Side-chain swaps in a minibinder against a Sphingomonadales exonuclease

A tryptophan on a helix, lying beside a beta strand, is the landmark of this site on the target, an exonuclease from Sphingomonadales. The binder is a 72-residue miniprotein. All structures and binding outcomes described here come from computer prediction, and none is measured.

Target sequence, possibly one domain of the protein: MSRLLISVDTEASGPCPLRGDIISFGAVVIEPGLTRCYRSRDMRPTVDAYDPAAYRVVGVTREEHEAFTHTMDECFRHFNAWLEELDSDRLIMVSDNPGFDFQWMNFGFMTTIGSNPLGHSARRIGDMWSGLRRREHETLGWKKLRITAHTHDPLEDALGNAEAYLRMWDYEVGYEEAQAFYGR

Starting binder: SGKYVYVDSGIGVVRYRADLLTDGDMRFIARTFVEYLSEEEFLEFLDENPGISEENKRKLREYYRKFLKEAQ

Predicted structure:
């Protein structure tokens, strides 16, 4: 059974479906070389509700968002087609904040194709990091392993997360160091 | 430079390392371009991407023609 980990980042106009819309997403296959990437086009809104603070983070105005022409349906169907050609038996989503990102991906897949190729859950990088470090509240230390700066472009952000995820697992000297630190 | 191949369908953009294309990657590229490019435009795309090996360009042309027939 082959498995691929997919780093996904989303940008949205609000906290959840019905209170905003997904605007765009980026995805990176977590593998050496970080070669296979997908970036959706920017998608138009489907609801009137939004959070003005979200737009300041994303760097898009409501007026610009309303002018986008692509739909969630076409973007999620196209993304699904890309995922299908990755030749993997199982895809596992990875994210900085899957409580936020997975809800958007699941909503998009479930409302367009009726199933989610990424499954029912996602891995939160910070939780894996805190477990590796054996320090319950140290959930942000993994971010120092990014090479690509955080910019709020969803593909660049997904890429940085993928870099950090790979380096976390290739940290064998640091893995032994972390184990010694945690009293292994 | 030719390091990366970009596939822009108008609804999403995919990036690949030109020297690391898998068979599945090439099927996706060909399927996408059957929907959006004429064969002449597809051949121009291949010429514009020197980082794709000649062997893989041949496979891409084969996939494109195959999927074009299936779509007709």
């Amino acid at each position: 059974m082959s498995r691929l980990l997919i780093s996904v980042d989303t940008e949205a106009s609000g906290p959840c479906p019905l209170r905003g819309d997904i605007i765009s997403f980026g995805a990176v296959v977590i593998e050496p070389g970080l070669t296979r990437c997908y970036r959706s086009r920017d998608m138009r809104p489907t609801v009137d509700a939004y959070d003005p603070a979200a737009y300041r983070v994303v760097g898009v105005t409501r007026e610009e968002h309303e002018a986008f022409t692509h739909t969630m349906d076409e973007c999620f169907r196209h993304f699904n087609a890309w995922l299908e050609e990755l030749d993997s038996d199982r895809l596992i989503m990875v994210s900085d904040n899957p409580g936020f990102d997975f809800q958007w991906m699941n909503f998009g897949f479930m409302t367009t194709i009726g199933s989610n190729p990424l499954g029912h859950s996602a891995r939160r990088i910070g939780d894996m990091w805190s477990g590796l470090r054996r320090r319950e509240h140290e959930t942000l230390g993994w971010k120092k392993l990014r090479i690509t700066a955080h910019t709020h472009d969803p593909l660049e952000d997904a890429l940085g997360n993928a870099e950090a995820y790979l380096r976390m697992w290739d940290y064998e000297v640091g893995y032994e160091e972390a184990q010694a630190f945690y009293g292994r | 430079s030719g390091k990366y191949v970009y596939v822009d369908s108008g609804i999403g953009v995919v990036r690949y390392r030109a020297d690391l294309l898998t068979d599945g990657d090439m099927r996706f590229i060909a399927r996408t371009f059957v929907e959006y490019l004429s064969e002449e435009e597809f051949l121009e795309f291949l010429d514009e991407n020197p980082g794709i090996s000649e062997e893989n360009k041949r496979k891409l042309r084969e996939y494109y023609r195959k999927f074009l027939k299936e779509a007709q």

The binder's second strand pairs with the target strand that carries Cys37 and Arg39, while its first helix lies against the target helix bearing His78, Trp82 and Glu85. Each design makes one swap in the baseline, the best binder so far, and is compared with it.

What happens when the binder's aspartate 47 is changed to glutamate?

Result: Predicted binding is essentially unchanged, and the baseline keeps aspartate. This position in the second helix has no steady contact with the target before or after, and the swap preserves the charge.

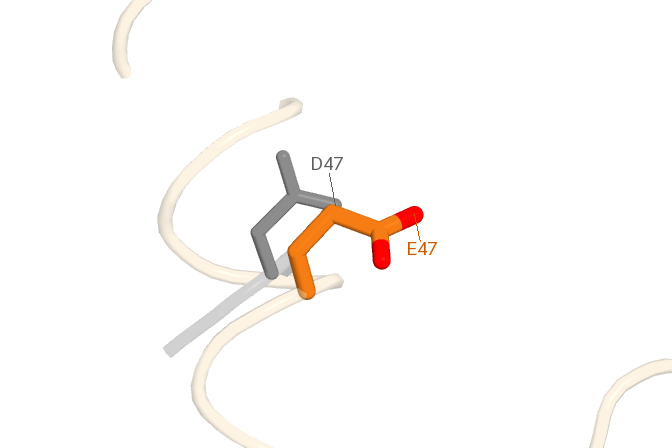
Aspartate 47 to glutamate, with the old side chain gray and the new one orange; target residues, blue in close-ups, are too distant to appear here. Here and below, any dashes link polar atoms that lie close in one sampled model; the description keeps to bonds found in a majority of the models.

How does the binder fare with a swap of isoleucine 11 to asparagine?

Result: The design underperforms in silico and is set aside. Both loop residues rest against target Glu74 and His78, but Asn11 lacks the backbone hydrogen bond to target Arg41. Binder Arg15 also loses its bond to target Leu34, although binder Arg17 gains a backbone bond to target Thr35. The branched, nonpolar isoleucine may hold the loop in better register.

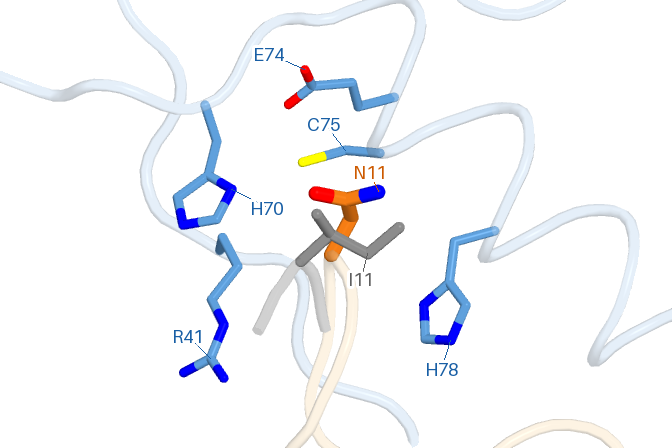
Isoleucine 11 to asparagine, with target Arg41, His70, Glu74, Cys75 and His78.

What follows from changing glycine 24 to valine in the binder's first helix?

Result: The swap is predicted to be very harmful, so glycine stays. Gly24 only grazes target Glu85 and Asp87, and with valine the binder cannot be placed reliably. The helix may pass too close to the target to fit a side chain here.

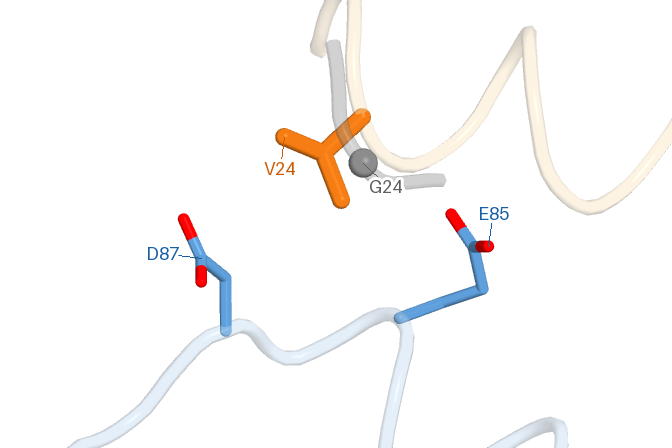
Glycine 24 to valine, with target Glu85 and Asp87.

In the binder's second strand, what does arginine 15 to glutamate do?

Result: Predicted binding is greatly reduced, and the swap is dropped. Arg15 lies against target Cys37, pairs with its backbone and hydrogen bonds to the backbone of target Leu34. The glutamate design has no dependable bound model. A shorter, acidic side chain cannot donate a hydrogen bond to a backbone carbonyl, which may account for the loss.

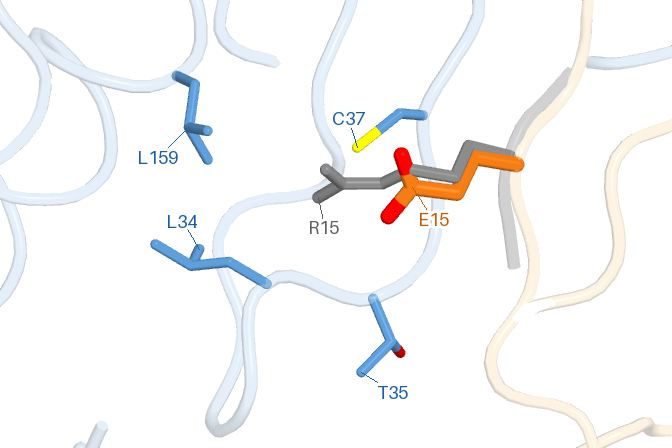
Arginine 15 to glutamate, with target Leu34, Thr35, Cys37 and Leu159.

What is the effect of swapping the binder's glycine 24 to alanine?

Result: The swap is computed to be highly unfavorable and is discarded. Glycine's light contact with target Glu85 and Asp87 gives way to an uncertain placement of the whole binder, suggesting that even a methyl group is too much here.

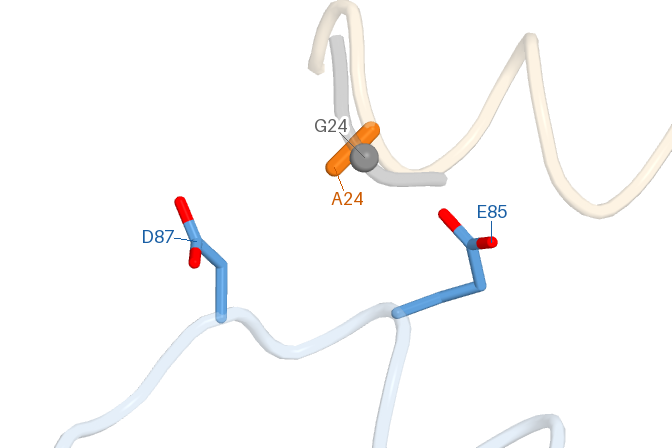
Glycine 24 to alanine, with target Glu85 and Asp87.

How does aspartate 8 to phenylalanine, in the binder's first strand, compare with the baseline?

Result: It underperforms badly in silico, and aspartate remains. Asp8 forms a salt bridge with target Arg41, whereas the phenylalanine design finds no convincing position on the target. An uncharged ring cannot replace that charge pairing, a likely cause of the decline.

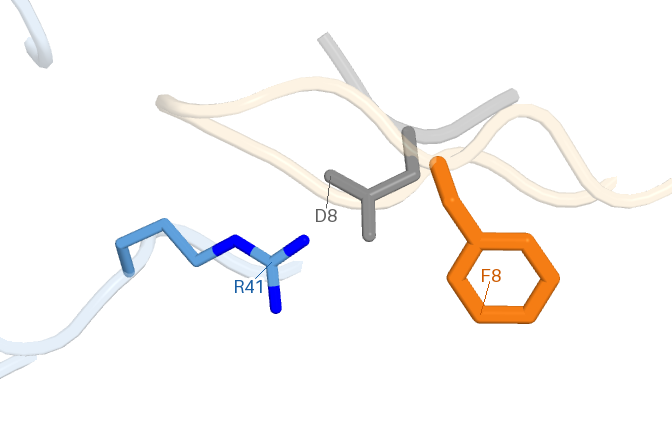
Aspartate 8 to phenylalanine, with target Arg41.

What comes of changing leucine 20 to glutamate in a binder loop?

Result: Predicted binding is improved, and this design becomes the baseline. Leu20 rests against target Thr35, which Glu20 only brushes. Binder Tyr4 now packs against that threonine, and binder Arg15 adds a hydrogen bond to its backbone. Meanwhile, binder Ser9 loses its bond to target His78, and binder Asp25 stops packing against target Arg36 but keeps their salt bridge. The benefit may come from the rearrangement around target Thr35.

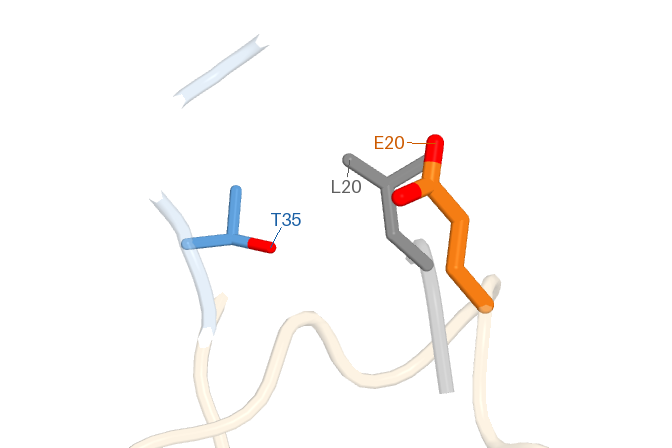
Leucine 20 to glutamate, with target Thr35.

What happens with tyrosine 16 to valine in the binder's second strand?

Result: The swap is predicted to be strongly deleterious and is not kept. Tyr16 lies along target Arg36 and hydrogen bonds to target Trp82, linking the strand and helix of the site. With valine, no reliable complex emerges. Valine generally suits strands, so the missing reach and hydroxyl group are the likelier problem.

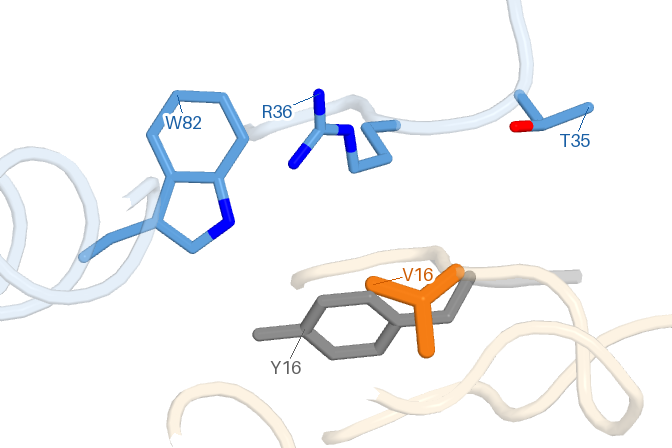
Tyrosine 16 to valine, with target Thr35, Arg36 and Trp82.

How does the binder respond to a swap of arginine 15 to tyrosine?

Result: Predicted binding is sharply reduced, so arginine stays. In this baseline Arg15 bonds to the backbones of target Leu34, Thr35 and Cys37, while the tyrosine design cannot be positioned with confidence. Together with the glutamate result, this suggests a need for arginine's long, flexible hydrogen-bond donor.

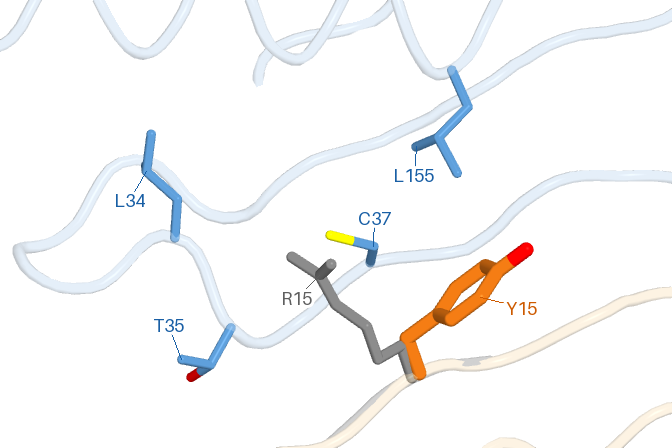
Arginine 15 to tyrosine, with target Leu34, Thr35, Cys37 and Leu155.

In the binder's first helix, what is the effect of arginine 27 to aspartate?

Result: This swap is computed to be very unfavorable and is rejected. Arg27 leans on target Glu85 and forms salt bridges with it and target Asp87. The aspartate design yields no trustworthy bound structure, probably because a negative charge beside these acids turns attraction into repulsion.

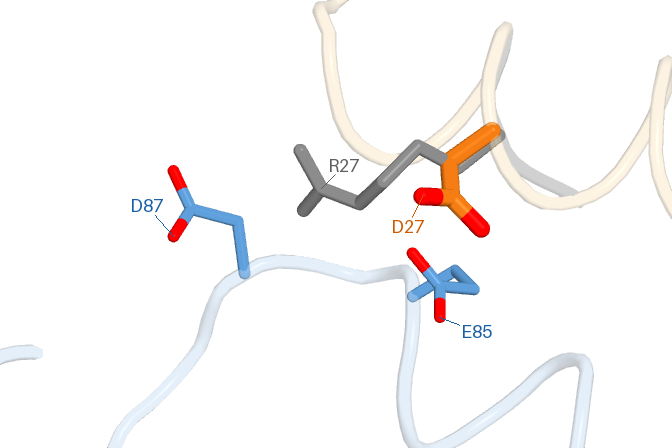
Arginine 27 to aspartate, with target Glu85 and Asp87.

What does changing the binder's phenylalanine 28 to leucine do?

Result: The design underperforms by a wide margin in silico, and the baseline stands. From the first helix, Phe28 nestles among target His78, Ala81, Trp82 and Glu85. With leucine, the binder's placement is uncertain. Both residues are hydrophobic, so the size and flat shape of the ring probably matter.

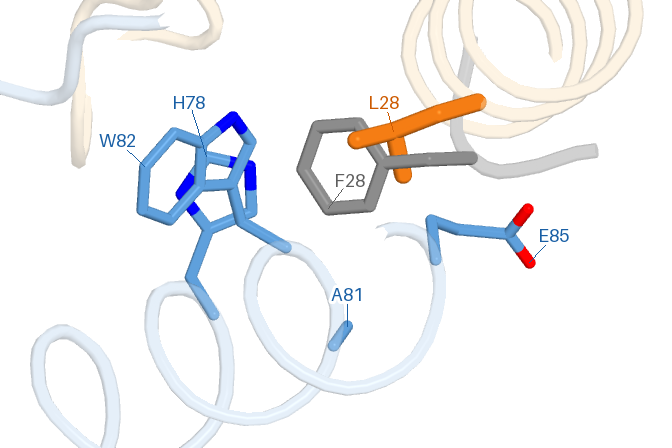
Phenylalanine 28 to leucine, with target His78, Ala81, Trp82 and Glu85.

How does aspartate 25 to glutamate fare in the same binder helix?

Result: It is predicted to be very harmful and is left out. Asp25 forms a salt bridge with target Arg36, which Glu25 hardly contacts. Binder Gly24 also loses a backbone hydrogen bond to target Asp87, and binder Arg27 loses its packing against target Glu85 and its salt bridge to Asp87. Since the charge is the same, the extra length seems to upset the fit of this helix.

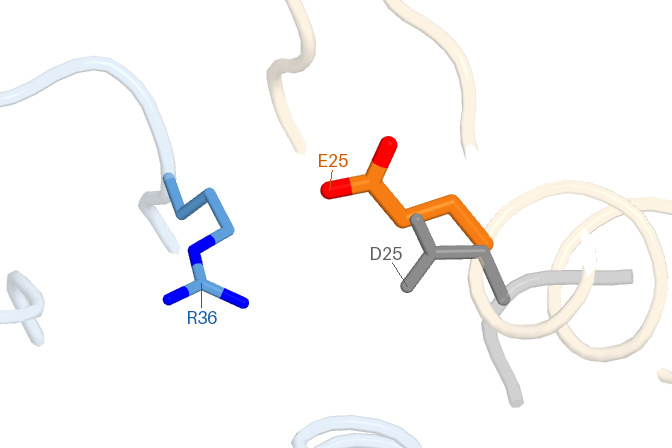
Aspartate 25 to glutamate, with target Arg36.

What follows from tyrosine 63 to phenylalanine in the binder's third helix?

Result: Predicted binding is greatly improved, and Phe63 joins Glu20 in the baseline. Neither ring makes steady contact with the target. Elsewhere, binder Tyr36 gains packing against target His78, and binder Gly24 loses its backbone bond to target Asp87. Removing the hydroxyl may help the binder's own helices settle, but the contacts do not explain so large a gain.

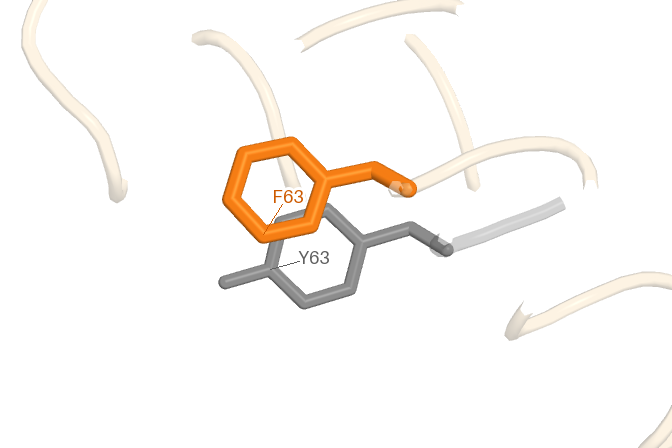
Tyrosine 63 to phenylalanine, with no target residue near enough to draw.

What happens when the binder's tyrosine 36 is changed to histidine?

Result: The design outperforms the baseline in silico and replaces it. Tyr36, in the first helix, presses against target His78, while the smaller His36 makes only glancing contact. The contacts leave the improvement unexplained.

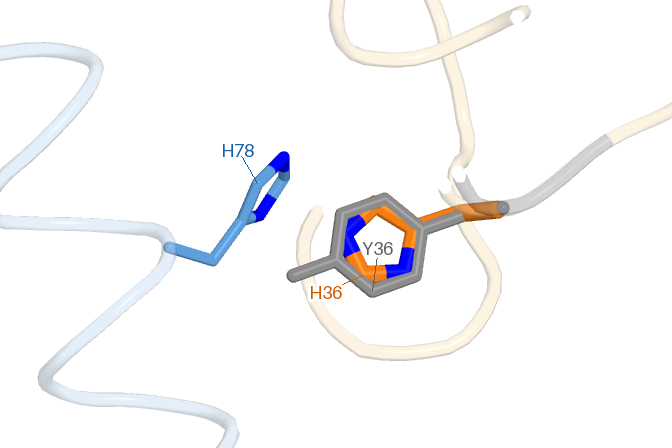
Tyrosine 36 to histidine, with target His78.

How does the binder fare with glycine 24 to histidine?

Result: The swap is predicted to be highly deleterious, and glycine is retained. Where glycine merely skims target Glu85 and Asp87, histidine packs against and hydrogen bonds to both, but binder Arg27 loses its salt bridge to Asp87. As with valine and alanine, a side chain here probably crowds the interface, even when it makes contacts of its own.

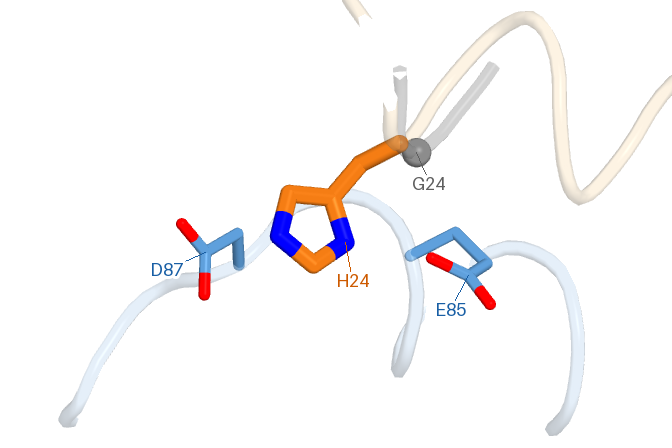
Glycine 24 to histidine, with target Glu85 and Asp87.

What comes of swapping the binder's arginine 27 to glutamine?

Result: Predicted binding is much reduced, and the swap is dropped. Gln27 scarcely reaches target Glu85 and cannot form arginine's salt bridges. The losses spread, as binder Tyr16 lets go of target Arg36 and Trp82, and binder Asp25 loses its salt bridge to Arg36. Arginine may therefore help anchor the neighboring contacts.

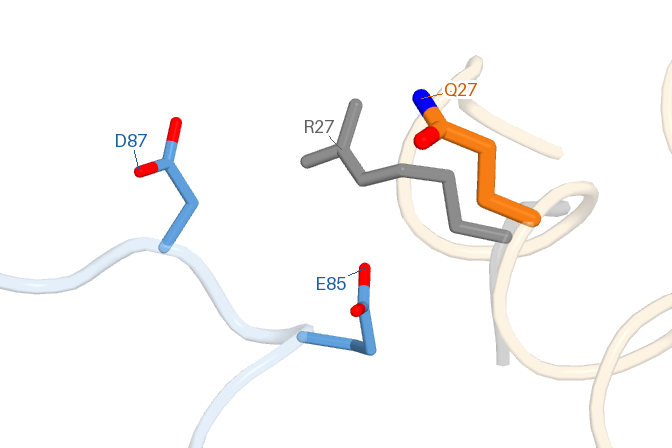
Arginine 27 to glutamine, with target Glu85 and Asp87.

What is the effect of arginine 27 to tyrosine in the binder?

Result: The swap is computed to be unfavorable, so arginine stays. Tyr27 preserves the packing against target Glu85 but forms no salt bridge with it or target Asp87. That packing may be why tyrosine costs less than aspartate or glutamine, while all three results point to a preference for positive charge.

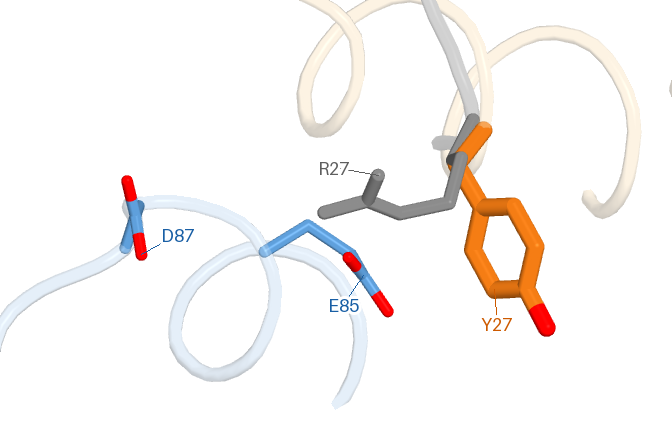
Arginine 27 to tyrosine, with target Glu85 and Asp87.

The best design carries leucine 20 to glutamate, tyrosine 63 to phenylalanine and tyrosine 36 to histidine. It far outperforms the starting binder in silico, and its interface is predicted with confidence.

Final binder: SGKYVYVDSGIGVVRYRADELTDGDMRFIARTFVEHLSEEEFLEFLDENPGISEENKRKLREFYRKFLKEAQ

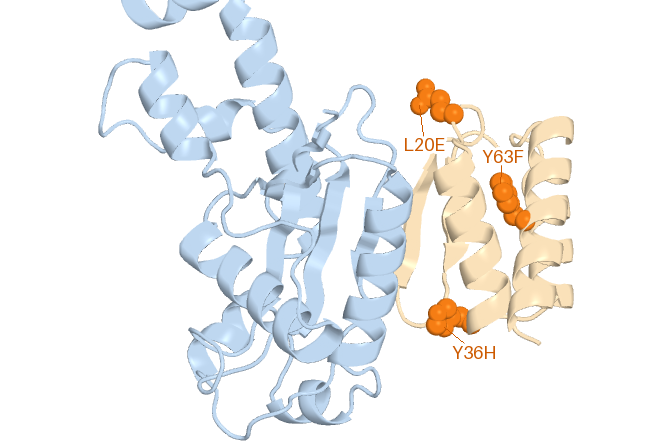
The final complex, with the target pale blue, the binder pale orange and the side chains that differ from the start as orange spheres.

Against this target, the predictions favor a binder that pairs its backbone with the target's, through binder Ile11, Val13 and Arg15 opposite target Arg41, Arg39 and Cys37. Along this stretch they prefer an acid at binder position 8 for target Arg41, a branched nonpolar residue at 11, arginine at 15 for the backbone of target Leu34 and Thr35, and tyrosine at 16 to span target Arg36 and Trp82.

In the binder's first helix, they favor glycine at 24, the short acid aspartate at 25 for target Arg36, arginine at 27 for target Glu85 and Asp87, and an aromatic ring at 28 against target His78 and Trp82. The changes to avoid there are adding a side chain at 24, lengthening the acid at 25, removing the positive charge at 27 and losing the ring at 28. The predicted gains come from the rim of the interface or beyond it, with glutamate at binder position 20, histidine at 36 and phenylalanine at 63.